Engineer: What is the starting design, and how does it sit?

Analyst: The target is a LURP-one-related family protein from Promicromonosporaceae, possibly just one domain of it.

Target sequence: MHRLFIDQKLWSVRERFTVNDESGRPVYQVEGSLFQIPKQFTIRDVAGRERARVWKQPMSWLARFFVEVEGVQVATIRKELSFLRPRYSIEGPGLSVTGDFWNMSFELHRGASPIGRVDKKWMTVRDRYAVEVDNPDDELVVLGVVLAIDYVKRQEQAAASAG

Starting binder: MSKKIQRKVVQNAYDILKDFYDNGGSVEVAGERIKKRADENEDNDIALLIFEMVYEAIAVGSKGAMKFLLKMFERRLKKL

Co-folded model of the target and the binder:
């Protein structure tokens, strides 16, 4: 069990996130583009190798994201139609996600076993997340799900500001 | 973000989208206009995501999405 820290800064025409360990050392670089169709994020290790990819289905009625780890699609995340609180479903072998998505406080399970969680209460004054992962083998799928849900939330905040 | 900055961002997004919706043109030219506005707002996460919404609607070519965004921006501009 270990924690990873996501720095959620945007700059210019490119989204870039650094994922650090508890010592502050980089473990992954996440890169996306504001002007890319389909919208996607790549997760690269410190050697520059792509380890995972998250992309948004273009033209979908509700937000729908795919998570690939090492070239294999392992999860599909869908925003559900909801009146008050955001709700998400996840498709993948035994995968489920539950919690308070509004406050970025949720947990990912494989069957009855928790595999990862995020809690916004761990954030510093910087707008970043702490992600806890129970088994290193699940690290990339947990990160991919967190990134997808975070992006949808940020898009909705931008839409609220613009309309 | 201050109301003054918010108004400017939404107005810029609206102007680019309206011009493309009404008059057409190339996705590449509209994209460059959007990127210029994004560069002017590089430390403003909300502004960048607003410009991304405009870019996606134009690049995908969804007239329905463009019309929806135009109405959304018009409502906000009346309030600001």
């Amino acid at each position: 069990m270990h924690r990873l820290f996501i720095d959620q800064k945007l700059w210019s025409v490119r989204e870039r996130f650094t994922v650090n360990d508890e010592s502050g050392r980089p473990v992954y670089q996440v890169e996306g583009s504001l002007f890319q169709i389909p919208k996607q994020f790549t997760i690269r290790d410190v050697a520059g190798r792509e380890r995972a990819r998250v992309w948004k289905q273009p033209m979908s009625w509700l937000a729908r994201f795919f998570v690939e780890v090492e070239g294999v699609q392992v999860a599909t995340i869908r925003k559900e139609l909801s009146f008050l609180r955001p709700r998400y479903s996840i498709e993948g072998p035994g995968l489920s996600v539950t919690g308070d998505f509004w406050n970025m406080s949720f947990e990912l399970h494989r069957g009855a076993s928790p595999i990862g969680r995020v809690d916004k209460k761990w954030m510093t004054v910087r707008d970043r997340y702490a992600v806890e992962v129970d088994n290193p083998d699940d690290e990339l799928v947990v990160l991919g799900v967190v990134l997808a849900i975070d992006y949808v939330k940020r898009q909705e905040q931008a839409a609220a500001s613009a309309g | 973000m201050s109301k003054k900055i918010q108004r400017k961002v939404v107005q810029n997004a609206y102007d680019i989208l309206k011009d493309f919706y009404d008059n057409g043109g190339s996705v590449e030219v509209a994209g460059e206009r959007i990127k210029k506005r994004a560069d002017e707002n590089e430390d403003n996460d909300i502004a960048l995501l607003i410009f991304e919404m405009v870019y996606e609607a134009i690049a995908v070519g969804s007239k329905g999405a463009m019309k929806f965004l135009l109405k959304m921006f018009e409502r906000r501009l009346k309030k600001l």

The binder's third helix lies across the target's Leu34, Phe35 and Ile37 loop and its helix around Ala158. The second helix also meets target Phe35, while the first and fourth gather around target Ser161 and Ala162. All structures and changes in binding here are computed predictions, not measurements.

Engineer: What happens when the binder takes valine 10 to serine, aspartate 39 to glutamate, aspartate 45 to isoleucine and glutamate 52 to arginine?

Analyst: That mutant ranks far lower. Arg52 gains hydrogen bonds to the target's loop backbone but gives up the salt bridge to target Lys39, plausibly a costly charge reversal. Ser10 also loses valine's contact with target Ala162, so the blame may be shared.

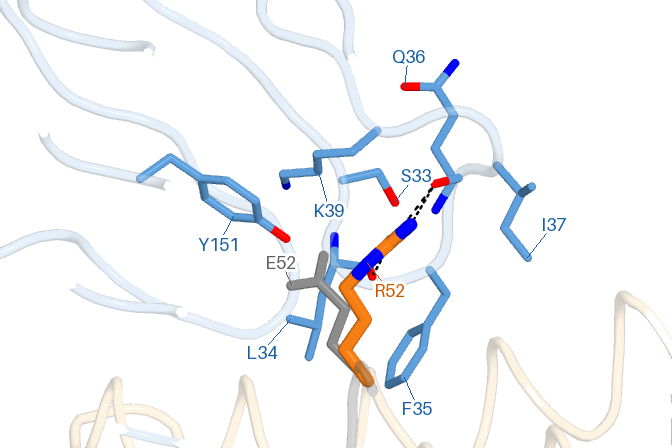
Glutamate 52 to arginine near target Lys39 and Tyr151, with the old side chain gray, the new one orange and target residues blue. Only one of the repeated predictions is pictured each time, with dashes for its possible hydrogen bonds; a bond that most other predictions lack is treated as absent in the text.

Engineer: What about glutamate 42 to alanine, isoleucine 46 to threonine, leucine 48 to isoleucine and tyrosine 55 to isoleucine?

Analyst: It ranks lower. Thr46 no longer reaches target Gln157, Ile55 loses target Ile37, and Ile48 shifts from target Leu34 to Phe35. The smaller side chains probably cover less surface.

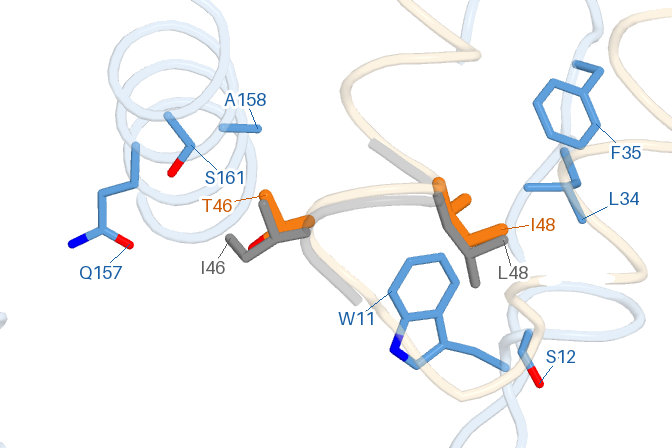
Leucine 48 to isoleucine and isoleucine 46 to threonine, with target Leu34, Phe35 and Ala158.

Engineer: And isoleucine 46 to valine with phenylalanine 73 to alanine?

Analyst: Far lower in the ranking. Val46 loses target Gln157 and Ala73 loses target Ala162. Target alanines offer little to grip, so the binder may need to supply the bulk.

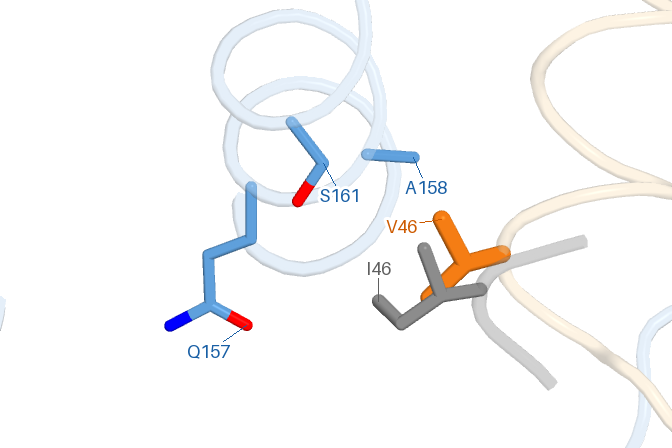
Isoleucine 46 to valine beside target Gln157, Ala158 and Ser161.

Engineer: How about lysine 35 to arginine, leucine 48 to isoleucine, leucine 49 to valine and glutamate 52 to aspartate?

Analyst: This mutant ranks higher and becomes the baseline. Arg35 and Asp52 both add hydrogen bonds to the backbone of target Phe35. Asp52 lets go of target Tyr151 but keeps the Lys39 salt bridge. Ile48 adds target Val13, and Val49 trades target Arg154 for Trp11 and Gln155. A better hold on the loop may explain the gain, though no swap is isolated.

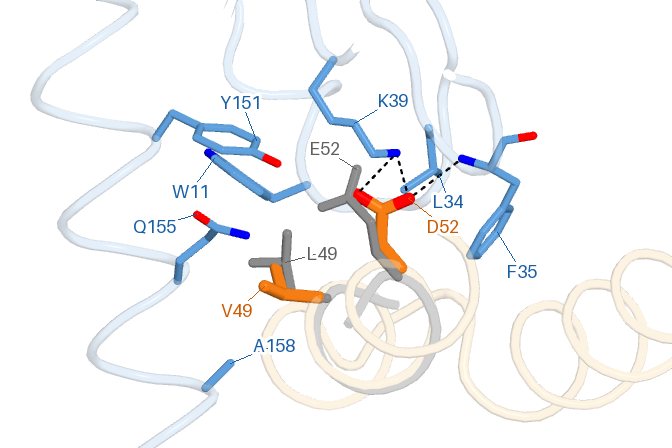
Glutamate 52 to aspartate and leucine 49 to valine, with target Trp11, Phe35 and Lys39.

Engineer: From there, alanine 65 to methionine and arginine 75 to glutamine?

Analyst: It ranks about level, so neither swap is kept. Met65 settles against target Met59, which alanine only grazed, and Gln75 loses a faint touch on target Gly163. Both positions seem peripheral.

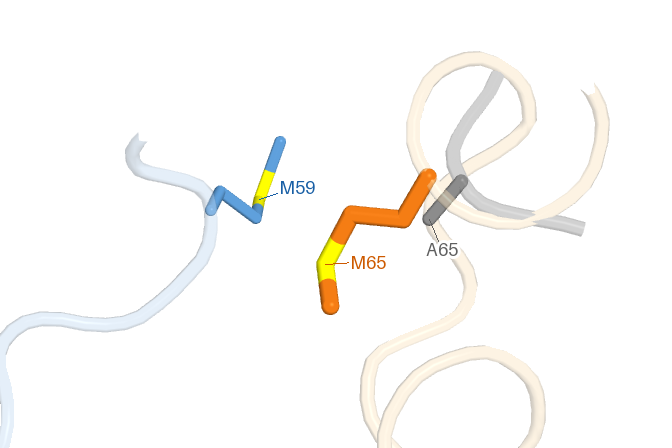
Alanine 65 to methionine beside target Met59.

Engineer: What do valine 49 to lysine and methionine 72 to serine do?

Analyst: The pair ranks higher, giving a new baseline. Lys49 forms a salt bridge with target Glu15 while still lying against target Gln155 and Ala158. Lysine suits such a spot, having a greasy stem and a charged tip. Binder Asp43 gains a backbone hydrogen bond to target Lys9. Ser72 sheds most of methionine's packing, so I suspect the lysine drives the gain.

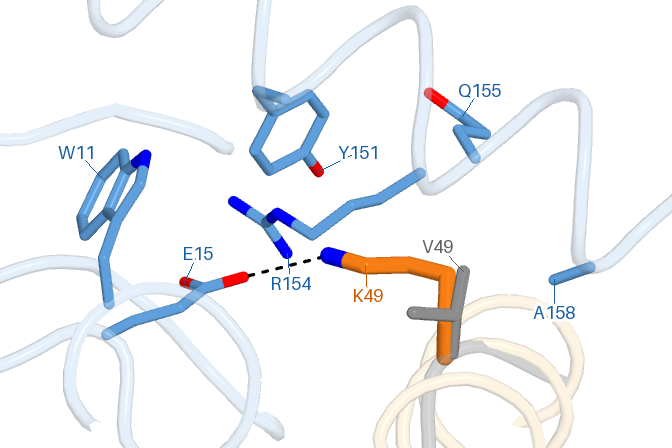
Valine 49 to lysine among target Glu15, Gln155 and Ala158.

Engineer: Then glutamine 6 to lysine, isoleucine 48 to leucine, lysine 49 to leucine and aspartate 52 to glutamate?

Analyst: These rank far below the baseline. Lys6 loses glutamine's hydrogen bonds to target Ser161, Leu48 leaves target Val13 and Leu34, and Leu49 cannot pair with target Glu15. Glu52 regains target Tyr151 but drops the Phe35 backbone bond.

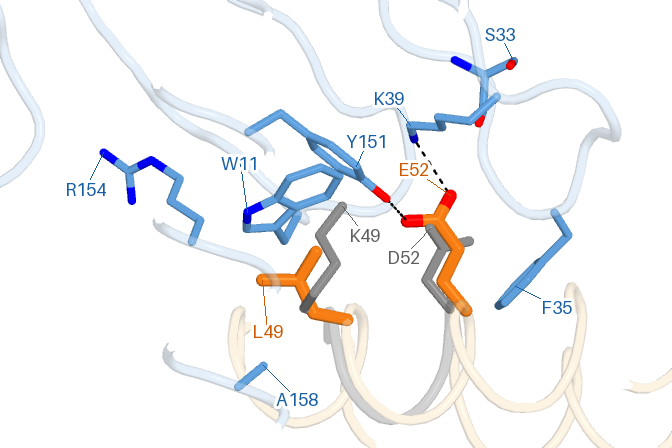
Aspartate 52 to glutamate and lysine 49 to leucine, with target Phe35, Lys39 and Tyr151.

Engineer: Consider arginine 35 to lysine, alanine 38 to arginine, lysine 49 to phenylalanine and aspartate 52 to glutamate.

Analyst: The mutant ranks far lower. Phe49 packs broadly, including against target Trp11 and Tyr151, but the Glu15 salt bridge goes, as do the bonds from positions 35 and 52 to target Phe35's backbone. Extra packing apparently fails to replace those polar links.

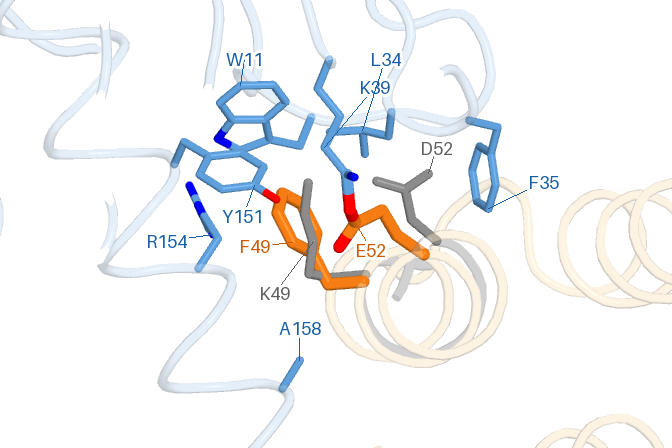
Aspartate 52 to glutamate and lysine 49 to phenylalanine, with target Trp11, Phe35 and Tyr151.

Engineer: Arginine 35 to glutamate, with alanine 59 to leucine?

Analyst: It falls far lower, with no reliable placement on the target. Glutamate cannot donate arginine's hydrogen bond to target Phe35, and leucine may crowd target Ile37, where alanine fits. Both explanations are guesses.

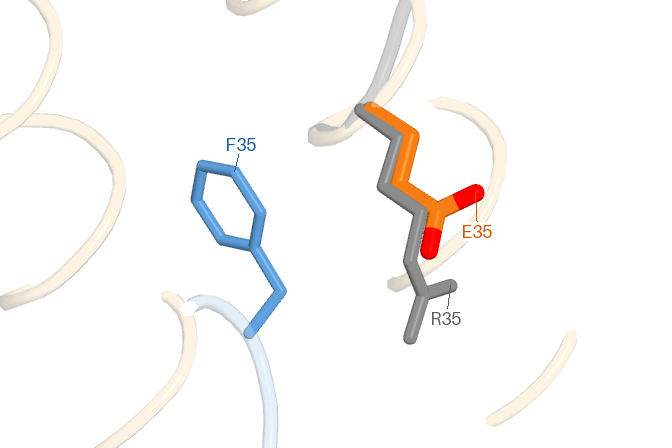
Arginine 35 to glutamate beside target Phe35, overlaid on the earlier design's pose.

Engineer: What of isoleucine 34 to tyrosine, glutamate 42 to phenylalanine, aspartate 52 to methionine and glutamate 56 to tryptophan?

Analyst: They rank far lower, and the binder's position becomes uncertain. In the baseline, Asp52 and Glu56 pair with target Lys39 and Lys56 respectively. Uncharged replacements would leave those lysines without their partners.

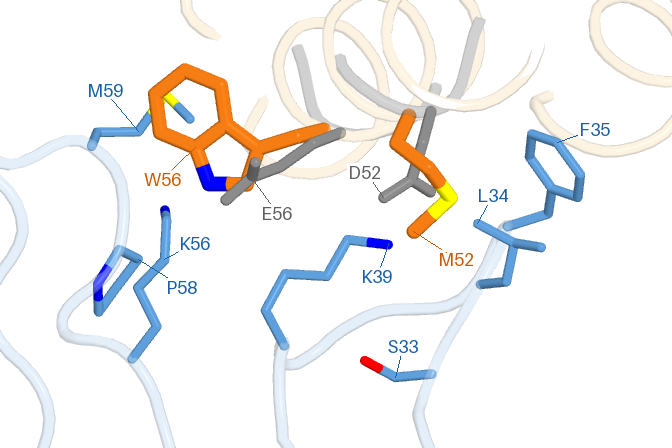
Aspartate 52 to methionine and glutamate 56 to tryptophan near target Lys39 and Lys56, overlaid on the earlier pose.

Engineer: And isoleucine 48 to alanine plus alanine 59 to valine?

Analyst: Again far lower, without a trustworthy pose. Alanine is probably too short to span target Val13 and Leu34 as Ile48 does, and branched valine may fit poorly against target Ile37.

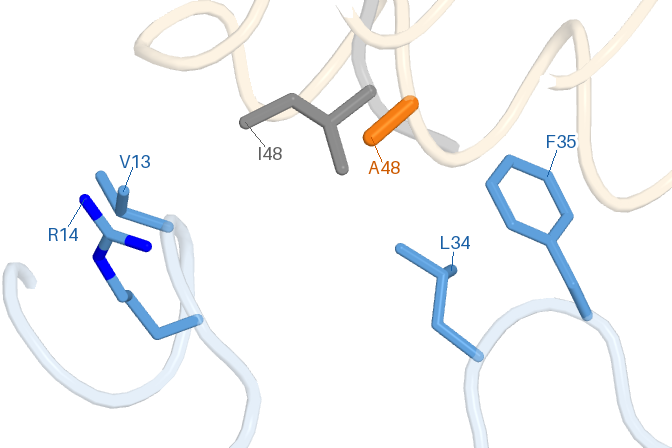
Isoleucine 48 to alanine near target Val13 and Leu34.

Engineer: How do isoleucine 46 to proline, isoleucine 50 to leucine, aspartate 52 to asparagine and alanine 59 to lysine fare?

Analyst: They rank far lower, and no dependable complex emerges. Proline could distort the helix where both isoleucines meet target Ala158, while asparagine lacks the charge that pairs with target Lys39.

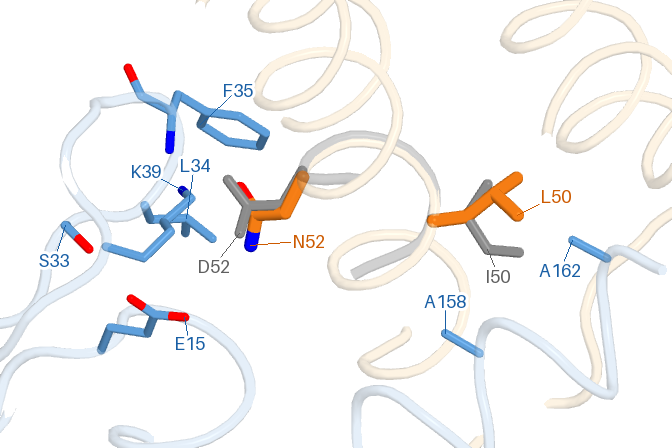
Aspartate 52 to asparagine and isoleucine 50 to leucine near target Lys39 and Ala158, overlaid on the earlier pose.

Engineer: Take arginine 35 to isoleucine, glutamate 42 to tryptophan, alanine 59 to valine and phenylalanine 73 to valine.

Analyst: This ranks far lower too, its docking unresolved. Isoleucine's side chain cannot hydrogen-bond to target Phe35, and Val73 offers target Ala162 less surface. Position 59 grows again, though never on its own.

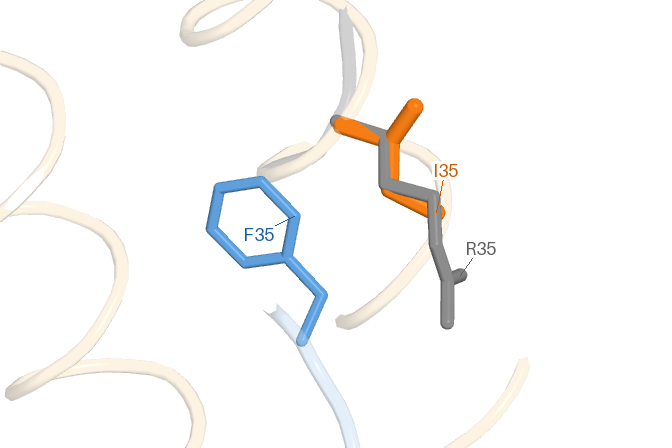
Arginine 35 to isoleucine beside target Phe35, overlaid on the earlier pose.

Engineer: What about arginine 35 to lysine and lysine 49 to leucine?

Analyst: The ranking is lower. Lys35 still rests on target Phe35 but lacks the backbone bond, and Leu49 exchanges the target Glu15 salt bridge for packing on Val13 and Arg154. Charge alone may not suffice at 35, nor packing alone at 49.

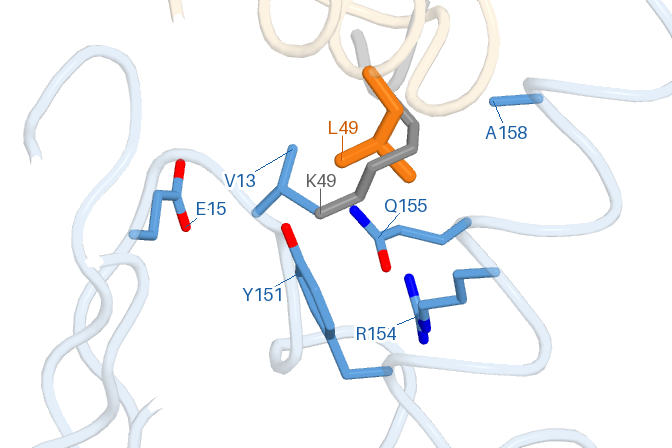
Lysine 49 to leucine near target Val13, Glu15 and Arg154.

Engineer: Isoleucine 34 to serine and phenylalanine 51 to arginine?

Analyst: That mutant ranks far lower, with no convincing binding mode. Both original side chains nestle against target Phe35, and polar replacements presumably spoil that hydrophobic seat.

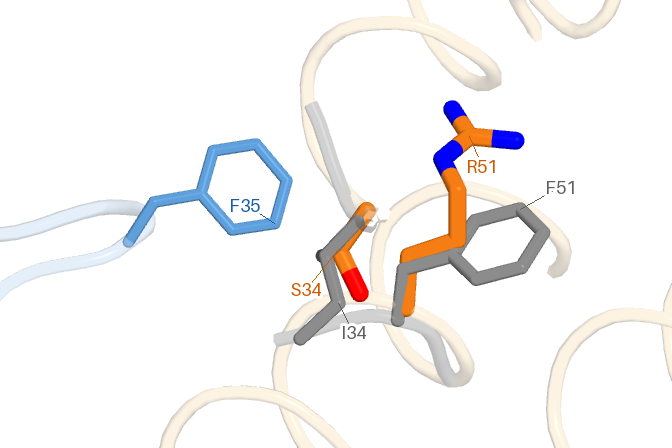
Phenylalanine 51 to arginine and isoleucine 34 to serine around target Phe35, overlaid on the earlier pose.

Engineer: And glutamate 42 to phenylalanine, isoleucine 46 to valine, phenylalanine 51 to histidine and tyrosine 55 to phenylalanine?

Analyst: Together they rank far lower. His51 and Phe55 both stay on target Phe35. Val46 loses target Gln157 and binder Gln6 loses a bond to target Ser161, but such modest contact changes don't explain so large a drop.

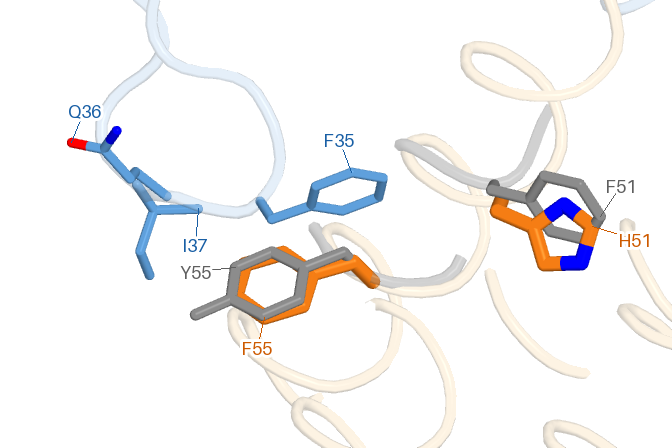
Tyrosine 55 to phenylalanine and phenylalanine 51 to histidine, with target Phe35, Gln36 and Ile37.

Engineer: What comes of aspartate 52 to tyrosine with arginine 76 to glycine?

Analyst: A far lower ranking. Tyr52 finds other backbone bonds along the target loop but forfeits the Lys39 salt bridge. Gly76 loses arginine's bonds to the backbone of target Ala160 and Ser161. Either loss could matter.

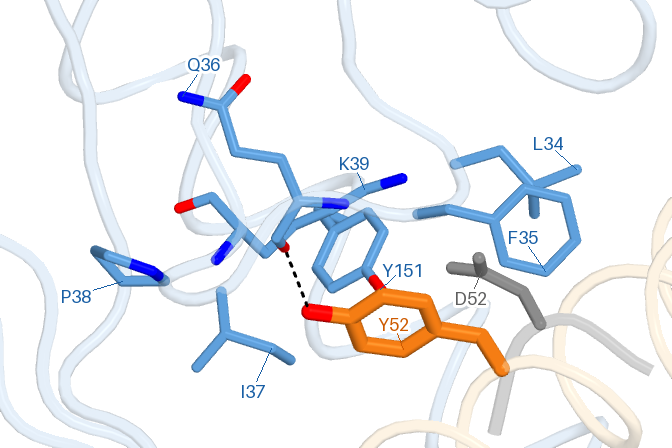
Aspartate 52 to tyrosine among target Leu34, Ile37 and Lys39.

Engineer: And isoleucine 46 to methionine with lysine 49 to methionine?

Analyst: The mutant ranks far lower. Met46 adds target Ser161 and Met49 spreads onto target Val13, Tyr151 and Arg154, yet the Glu15 salt bridge disappears. That again suggests position 49 benefits from charge.

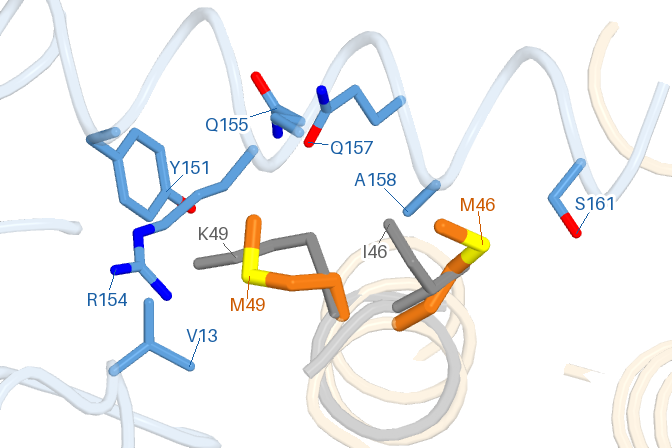
Lysine 49 to methionine and isoleucine 46 to methionine, with target Tyr151, Arg154 and Ser161.

Engineer: Which design comes out on top?

Analyst: The baseline carrying Arg35, Ile48, Lys49, Asp52 and Ser72. It ranks higher than the start, and its interface is predicted with confidence.

Final binder: MSKKIQRKVVQNAYDILKDFYDNGGSVEVAGERIRKRADENEDNDIAIKIFDMVYEAIAVGSKGAMKFLLKSFERRLKKL

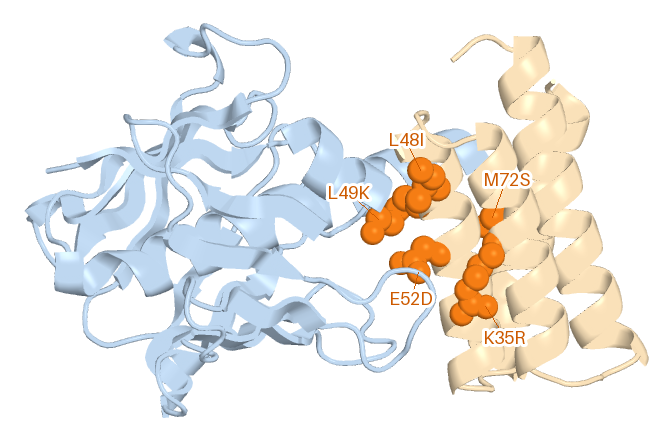
The final complex, target pale blue and binder pale orange, with side chains that differ from the start as orange spheres.

Engineer: So what does this target want from a binder?

Analyst: The predictions favor a hydrophobic seat for target Phe35, built from binder Ile34, Phe51 and Tyr55, with Arg35 and a short, acidic Asp52 bonding to its backbone. They favor matched charges: binder Lys49, Asp52 and Glu56 facing target Glu15, Lys39 and Lys56 respectively. Binder Ile48 covers target Val13 and Leu34, while Ile46, Ile50 and Phe73 supply bulk against target Ala158 and Ala162. Binder Gln6 and Arg76 add hydrogen bonds around target Ser161.

Most swaps come in groups, so individual roles remain inferences. Still, the predictions argue against enlarging Ala59, shrinking Ile46 or Phe73, putting polar side chains at 34 and 51, or trading the salt bridges for more packing.